# Substitutions in a nanobody designed against an MRP-126-like protein

A surface that mixes nonpolar side chains with acidic and basic ones poses a chemical problem: a binder must cover the greasy parts without stranding a charge. The target here, protein MRP-126-like from Gouania willdenowi, presents such a surface, built mostly from helices. All structures and outcomes below are computational predictions, plausible but not measured in any experiment.

Target sequence: MSELMTALETVMKVYDEYAAKDEQTGTLTKTEAKQLMQEQLSERFEGTEDEGKVDQIFEEFDCDSNGEINFGEFGWLVCSILHAIHKKCPA

Starting nanobody (VHH): EVQLVESGGGLVQAGGSLGLSCSASGLRFLTNIMGWYRQAPGKQREFVARIYILFQTDYADTVKGRFTISRDNAKNTVYLQMNSLKPEDTAVYYCSSEDFLGNEYWGQGTLVTVSS

Structure prediction before any mutation:
């Protein structure tokens, strides 16, 4: 399996693992999303793992009627982070 | 649909401070890279500061240590705090936004004049 395919599967696995924590099917609660961000992305936040910064990221996300984040919205976040990393560290 | 509106420009004496703000609408502010550029009379537009979605920042060498960019995602607003201003900082300051698809948006600019 290629490195790119491994990375894509890892993104999917991380989402599914966090979305499954409370026996809820297939989507992230706000709490699960905060845990994901704190545990997987915390080293990328400038200056701190501030809870307020994590909350700001989710204020504009399109959640379902239960306040949950589907895989598509997670994908939007992943692409936005990739774009920021690529722009800050150009080839 | 997309609007970036700068405010806070004006006349200030050298050594003084000035705060700029930029209100955004019609875009997904929280996932966009926000920035400030400036253009002095007769010169090319130049980069000043940039803030990324995880709050990391970049500054032009000429403003590092004097200017601070910040963002408030709840208000869809990006700020530029300018301290220790010099006559060389005189320019029209433009707010910018960039999404991951590469779309770029620009404000109309706000004039900052620093007198000696």

Numbering runs sequentially along each chain and follows no antibody scheme. All substitutions are in the binder, and each variant is built on and compared with the current lead, initially the starting design.

In that design, CDR1 lies against target I57, E60, F61 and W76. CDR2 reaches from target R44 and F45 to K88, and CDR3 meets the helix bearing target W76, H83 and K87.

## R50E and F100Y

R50E in CDR2 with F100Y in CDR3 is expected to reduce affinity. Binder R50 originally lies against the like-charged target K87, and F100 rests on target W76, C79, S80 and H83. Glutamate removes the charge conflict and tyrosine adds a hydroxyl, but the model cannot place this variant reliably, leaving the cause open.

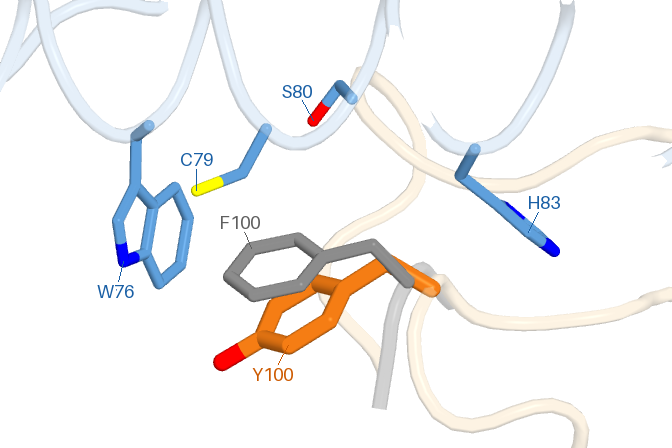
F100Y beside target W76, C79, S80 and H83, with the old side chain gray, the new one orange and target residues blue. Throughout, dashed lines are the polar contacts of just the one model drawn; some don't hold up in repeat predictions, and the text doesn't count them.

## F29I and R50E

Pairing F29I in CDR1 with R50E strengthens the modelled interaction, and this variant becomes the current lead. Binder E50 forms a salt bridge with target K87, plausibly turning repulsion into attraction, while position 29 has no consistent target contact before or after.

Elsewhere, binder R28 switches its salt bridge from target E73 to E60, and binder I53 gains target F61. Binder L30 loses target F61, and T31 loses target S80. This comparison cannot divide the credit between the substitutions.

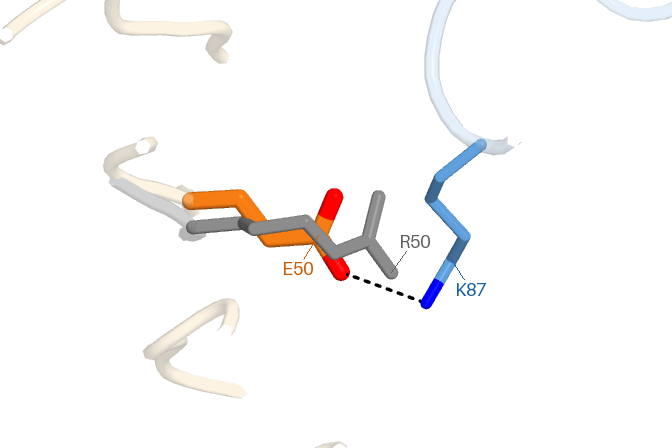
R50E with target K87.

## Y52W and D99E

The variant carrying Y52W in CDR2 and D99E in CDR3 is predicted to bind more weakly. In the lead, binder Y52 lies on target A84 and K88, and the backbone of D99 hydrogen-bonds to target H83. Both replacements are larger and might crowd this helix, but no dependable complex emerges to show it.

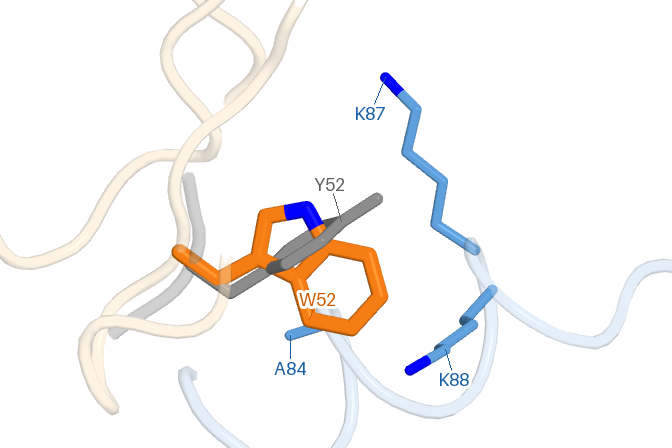
Y52W near target A84, K87 and K88.

## Y52P

Y52P is expected to reduce affinity sharply, and the binder's placement becomes uncertain. Proline removes the aromatic ring that covers target A84 and K88. It also restricts the backbone and lacks an amide hydrogen, so it may distort CDR2.

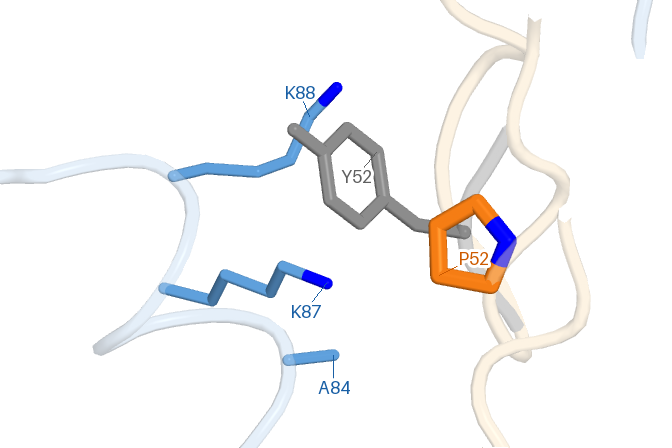
Y52P alongside target A84, K87 and K88.

## D99N

With D99N, predicted affinity is essentially unchanged, and the lead stays. Binder N99 keeps the hydrogen bond to target H83. Because that bond comes from the backbone, the negative charge appears dispensable.

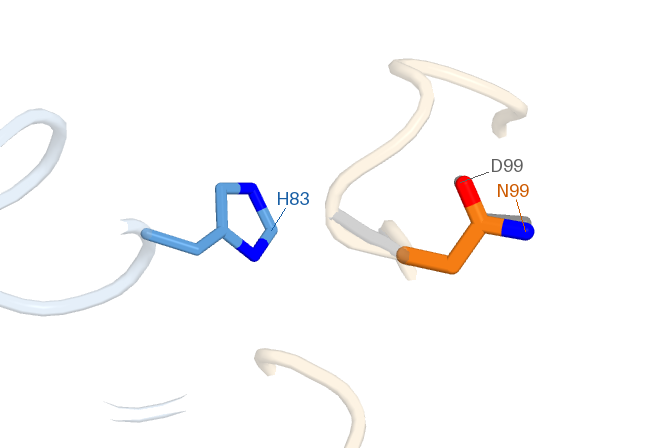
D99N next to target H83.

## F100H

F100H leaves the modelled interaction about as strong as before and is not carried forward. Binder F100 touches target H83, whereas histidine touches target C79. A smaller, more polar ring seems able to trade one contact for another at little cost.

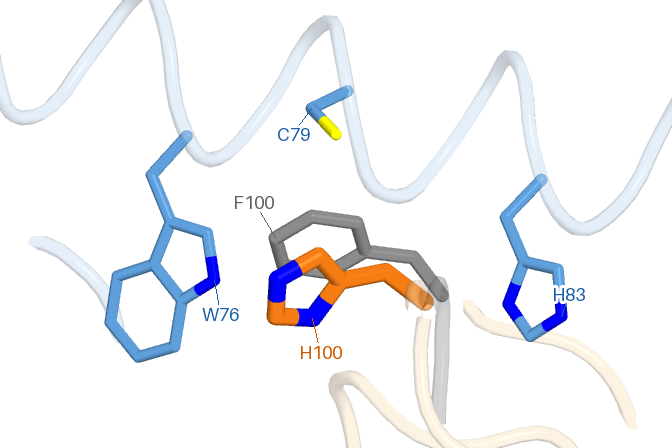
F100H with target W76, C79 and H83.

## F55N and F100V

Together, F55N in CDR2 and F100V weaken the modelled interaction. Binder F55 sits against target F45, K53, Q56 and I57, a patch that offers nonpolar surface and probably suits a small amide poorly. Valine also removes the ring beside target H83. The variant has no well-defined position on the target, and either loss could be responsible.

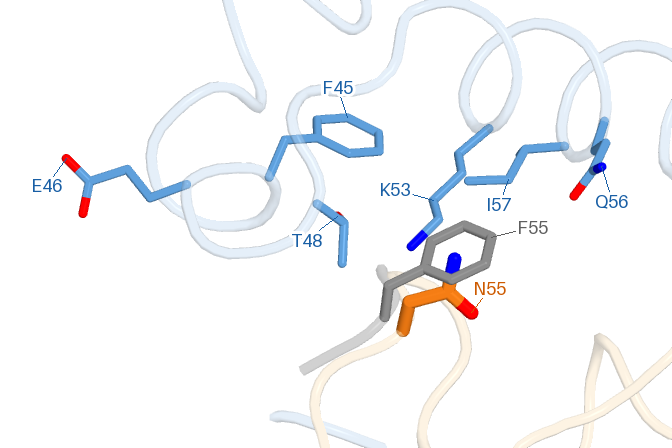
F55N among target F45, E46, T48, K53, Q56 and I57.

## F55L

The F55L variant is predicted to bind more weakly, and its position on the target is unclear. Leucine remains hydrophobic but lacks the broad, flat face that phenylalanine lays against target F45, K53, Q56 and I57. Hydrophobicity alone therefore seems insufficient.

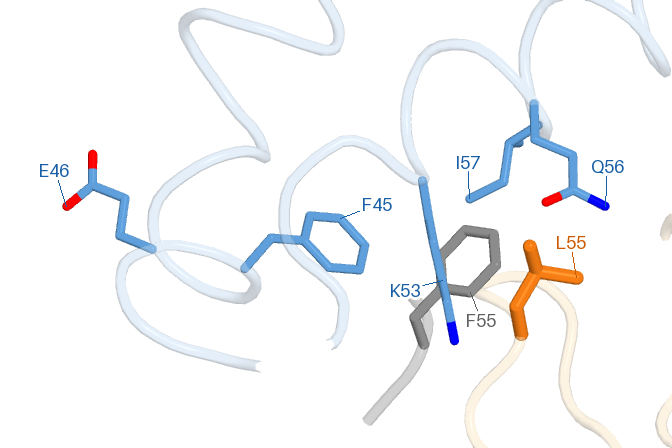
F55L facing target F45, E46, K53, Q56 and I57.

## R28V

R28V in CDR1 is expected to reduce affinity. Binder R28 forms a salt bridge with target E60, hydrogen-bonds to its backbone and lies against target W76. Valine has neither the charge nor the reach for this arrangement, which may explain why the model finds no convincing complex.

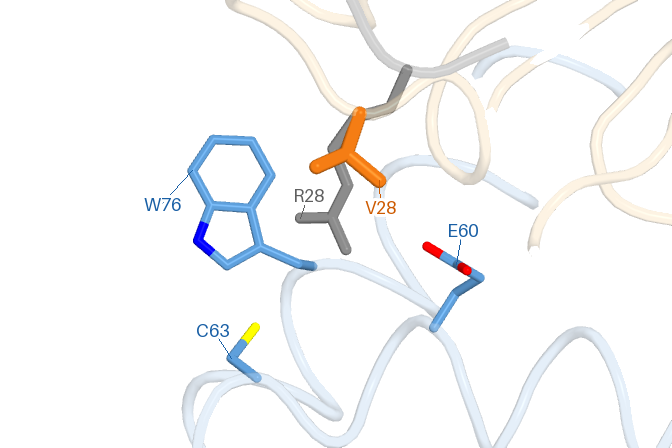
R28V near target E60, C63 and W76.

## Y52L and F100A

The modelled interaction gets weaker with Y52L and F100A. The pair removes the aromatic rings that meet target A84 and K88 and target H83, respectively. Poorer coverage of this helix is a reasonable explanation, although the structure is too uncertain to confirm it and the effects cannot be separated.

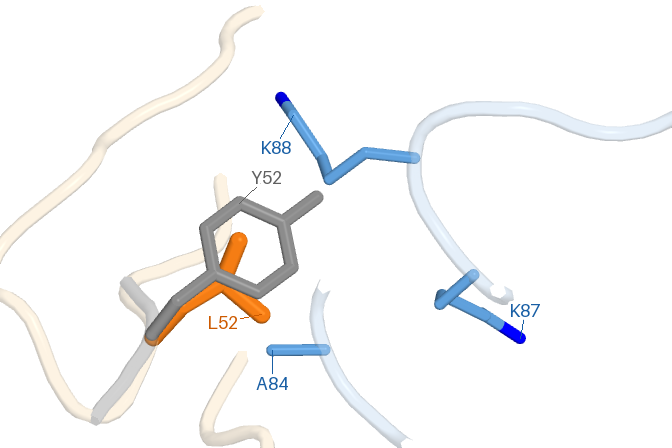
Y52L beside target A84, K87 and K88.

## T31G and F55M

Combining T31G in CDR1 with F55M is expected to reduce affinity. Glycine removes the side chain that contacts target E60, F61 and W76, and may loosen the loop. Methionine puts a flexible chain in place of the ring against target F45 and I57. Either could account for the poorly defined complex.

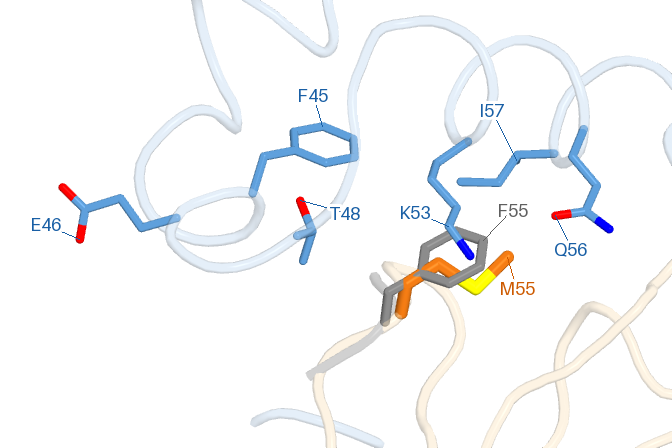
F55M with target F45, E46, T48, K53, Q56 and I57.

## F100Y

F100Y alone makes no appreciable difference to predicted affinity and is not retained. Tyrosine rests on target H83 as phenylalanine does, so the hydroxyl appears to be tolerated.

This variant differs from the earlier R50E and F100Y variant only by F29I, yet fares better in the model. Isoleucine at binder position 29 thus seems to help, for reasons that direct contacts do not explain.

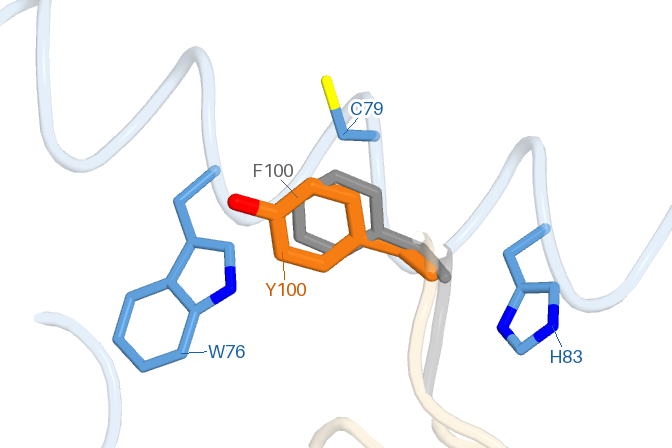
F100Y against target W76, C79 and H83.

## F55N

On its own, F55N yields a variant predicted to bind more weakly, again without a settled placement. Exchanging the ring against target F45, K53, Q56 and I57 for a small polar group is therefore enough to lower predicted affinity, without F100V.

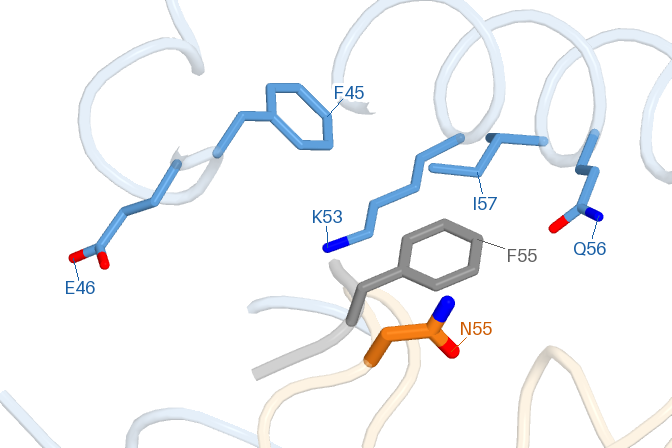
F55N near target F45, E46, K53, Q56 and I57.

## F55W

F55W is expected to enhance affinity and joins F29I and R50E in the current lead. Tryptophan keeps the contacts with target F45, K53, Q56 and I57, and binder F100 gains target C79. The larger ring probably covers the same patch more fully, consistent with the weaker predictions for leucine and asparagine.

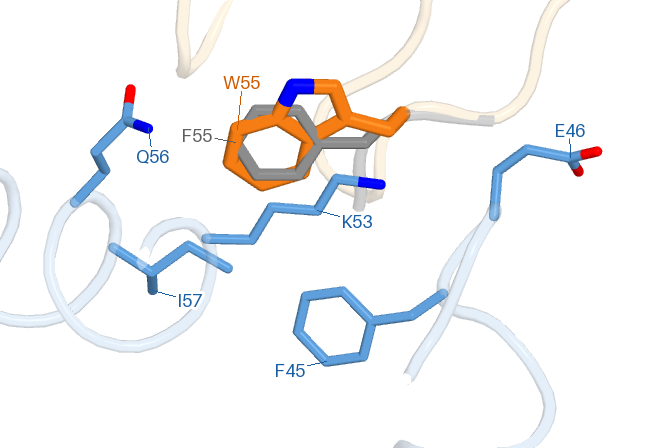
F55W among target F45, E46, K53, Q56 and I57.

## T31P

With T31P the modelled interaction gets stronger, and the substitution is carried forward. Proline contacts target E60, F61 and W76, just as threonine does, while neighboring binder L30 gains target Q56. The nonpolar ring may suit the aromatic target residues, and its rigidity may hold CDR1 in a favorable shape.

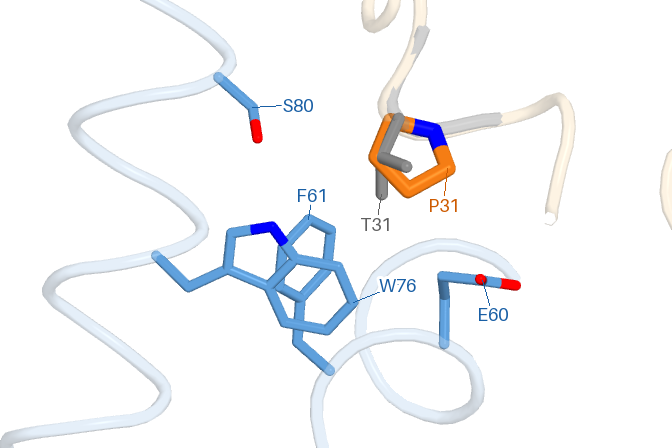
T31P with target E60, F61, W76 and S80.

## L30F and T57S

L30F in CDR1 with T57S in CDR2 is expected to reduce affinity. Binder F30 keeps target I57 and E60 but loses target Q56, and binder S57 no longer makes the backbone hydrogen bond to target K88. Binder P31 gains target S80, apparently too little to compensate. The bulkier ring may fit less well, or serine may support the backbone less firmly.

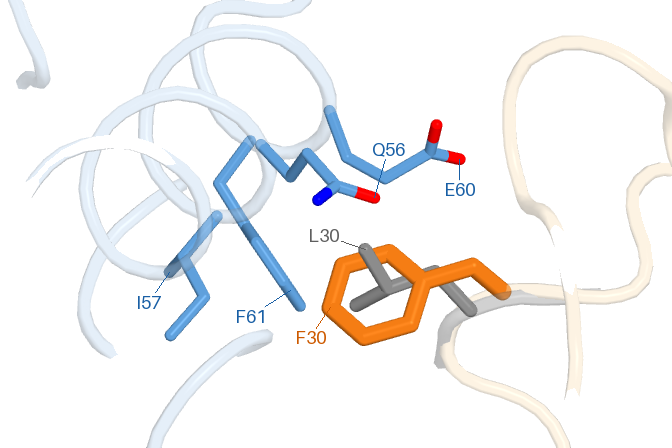
L30F beside target Q56, I57, E60 and F61.

## I53T and D99K

The variant with I53T in CDR2 and D99K is predicted to bind far more weakly. Binder I53 nestles against target F61, S80 and I81, whereas threonine only grazes S80. The backbone hydrogen bond from binder position 99 to target H83 gives way to a marginal contact, and binder F100 loses target W76. Lost hydrophobic packing and a new positive charge near a lysine-bearing helix could both contribute.

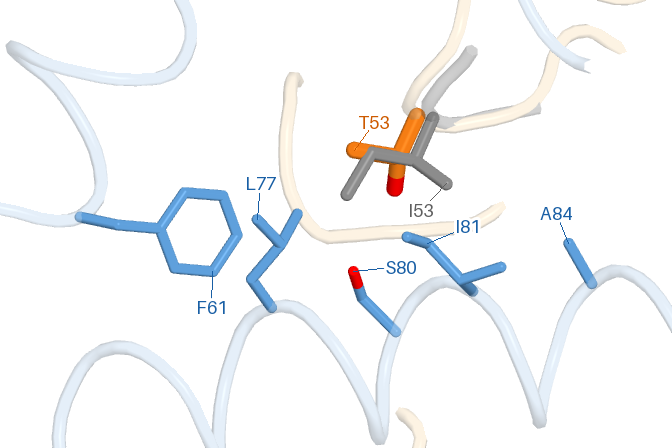
I53T near target F61, L77, S80, I81 and A84.

## The final design

The best design overall carries F29I, T31P, R50E and F55W. It is predicted to bind far more tightly than the starting nanobody, with moderate confidence in the interface.

Final sequence: EVQLVESGGGLVQAGGSLGLSCSASGLRILPNIMGWYRQAPGKQREFVAEIYILWQTDYADTVKGRFTISRDNAKNTVYLQMNSLKPEDTAVYYCSSEDFLGNEYWGQGTLVTVSS

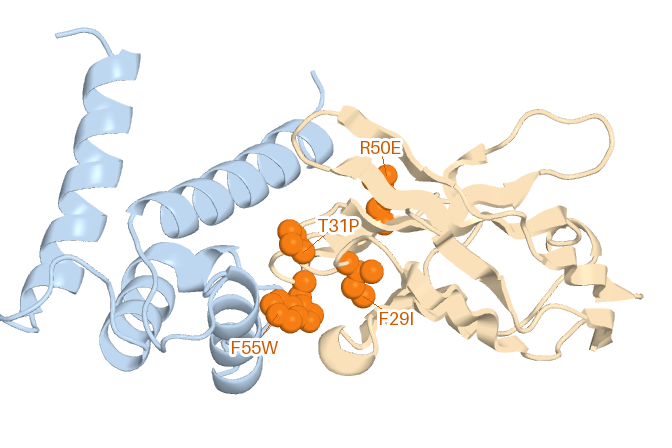
The whole final complex, with the target pale blue, the binder pale orange and side chains that differ from the start as orange spheres.

## What the predictions favor at this site

The predictions favor a large aromatic side chain at binder position 55, with tryptophan the best of those tried against target F45, K53, Q56 and I57. They also favor proline at 31 against target F61 and W76, tyrosine at 52 over target A84 and K88, and isoleucine at 29, away from direct contact. Binder L30 and I53 supply further nonpolar packing, although each is changed only as part of a pair.

Among charged residues, the model prefers binder R28 opposite target E60. Binder E98, never varied, pairs with target K87. Glutamate at 50 removes a like charge near that lysine, but is never tested alone, and its salt bridge is not evident in the final complex. Binder positions 57 and 99 provide backbone hydrogen bonds to target K88 and H83. Position 99 accepts aspartate or asparagine, and position 100 accepts phenylalanine, tyrosine or histidine.

The clearest things to avoid are proline at 52, leucine or asparagine at 55, and valine at 28. Polar threonine at 53 combined with lysine at 99 is also strongly disfavored in the model.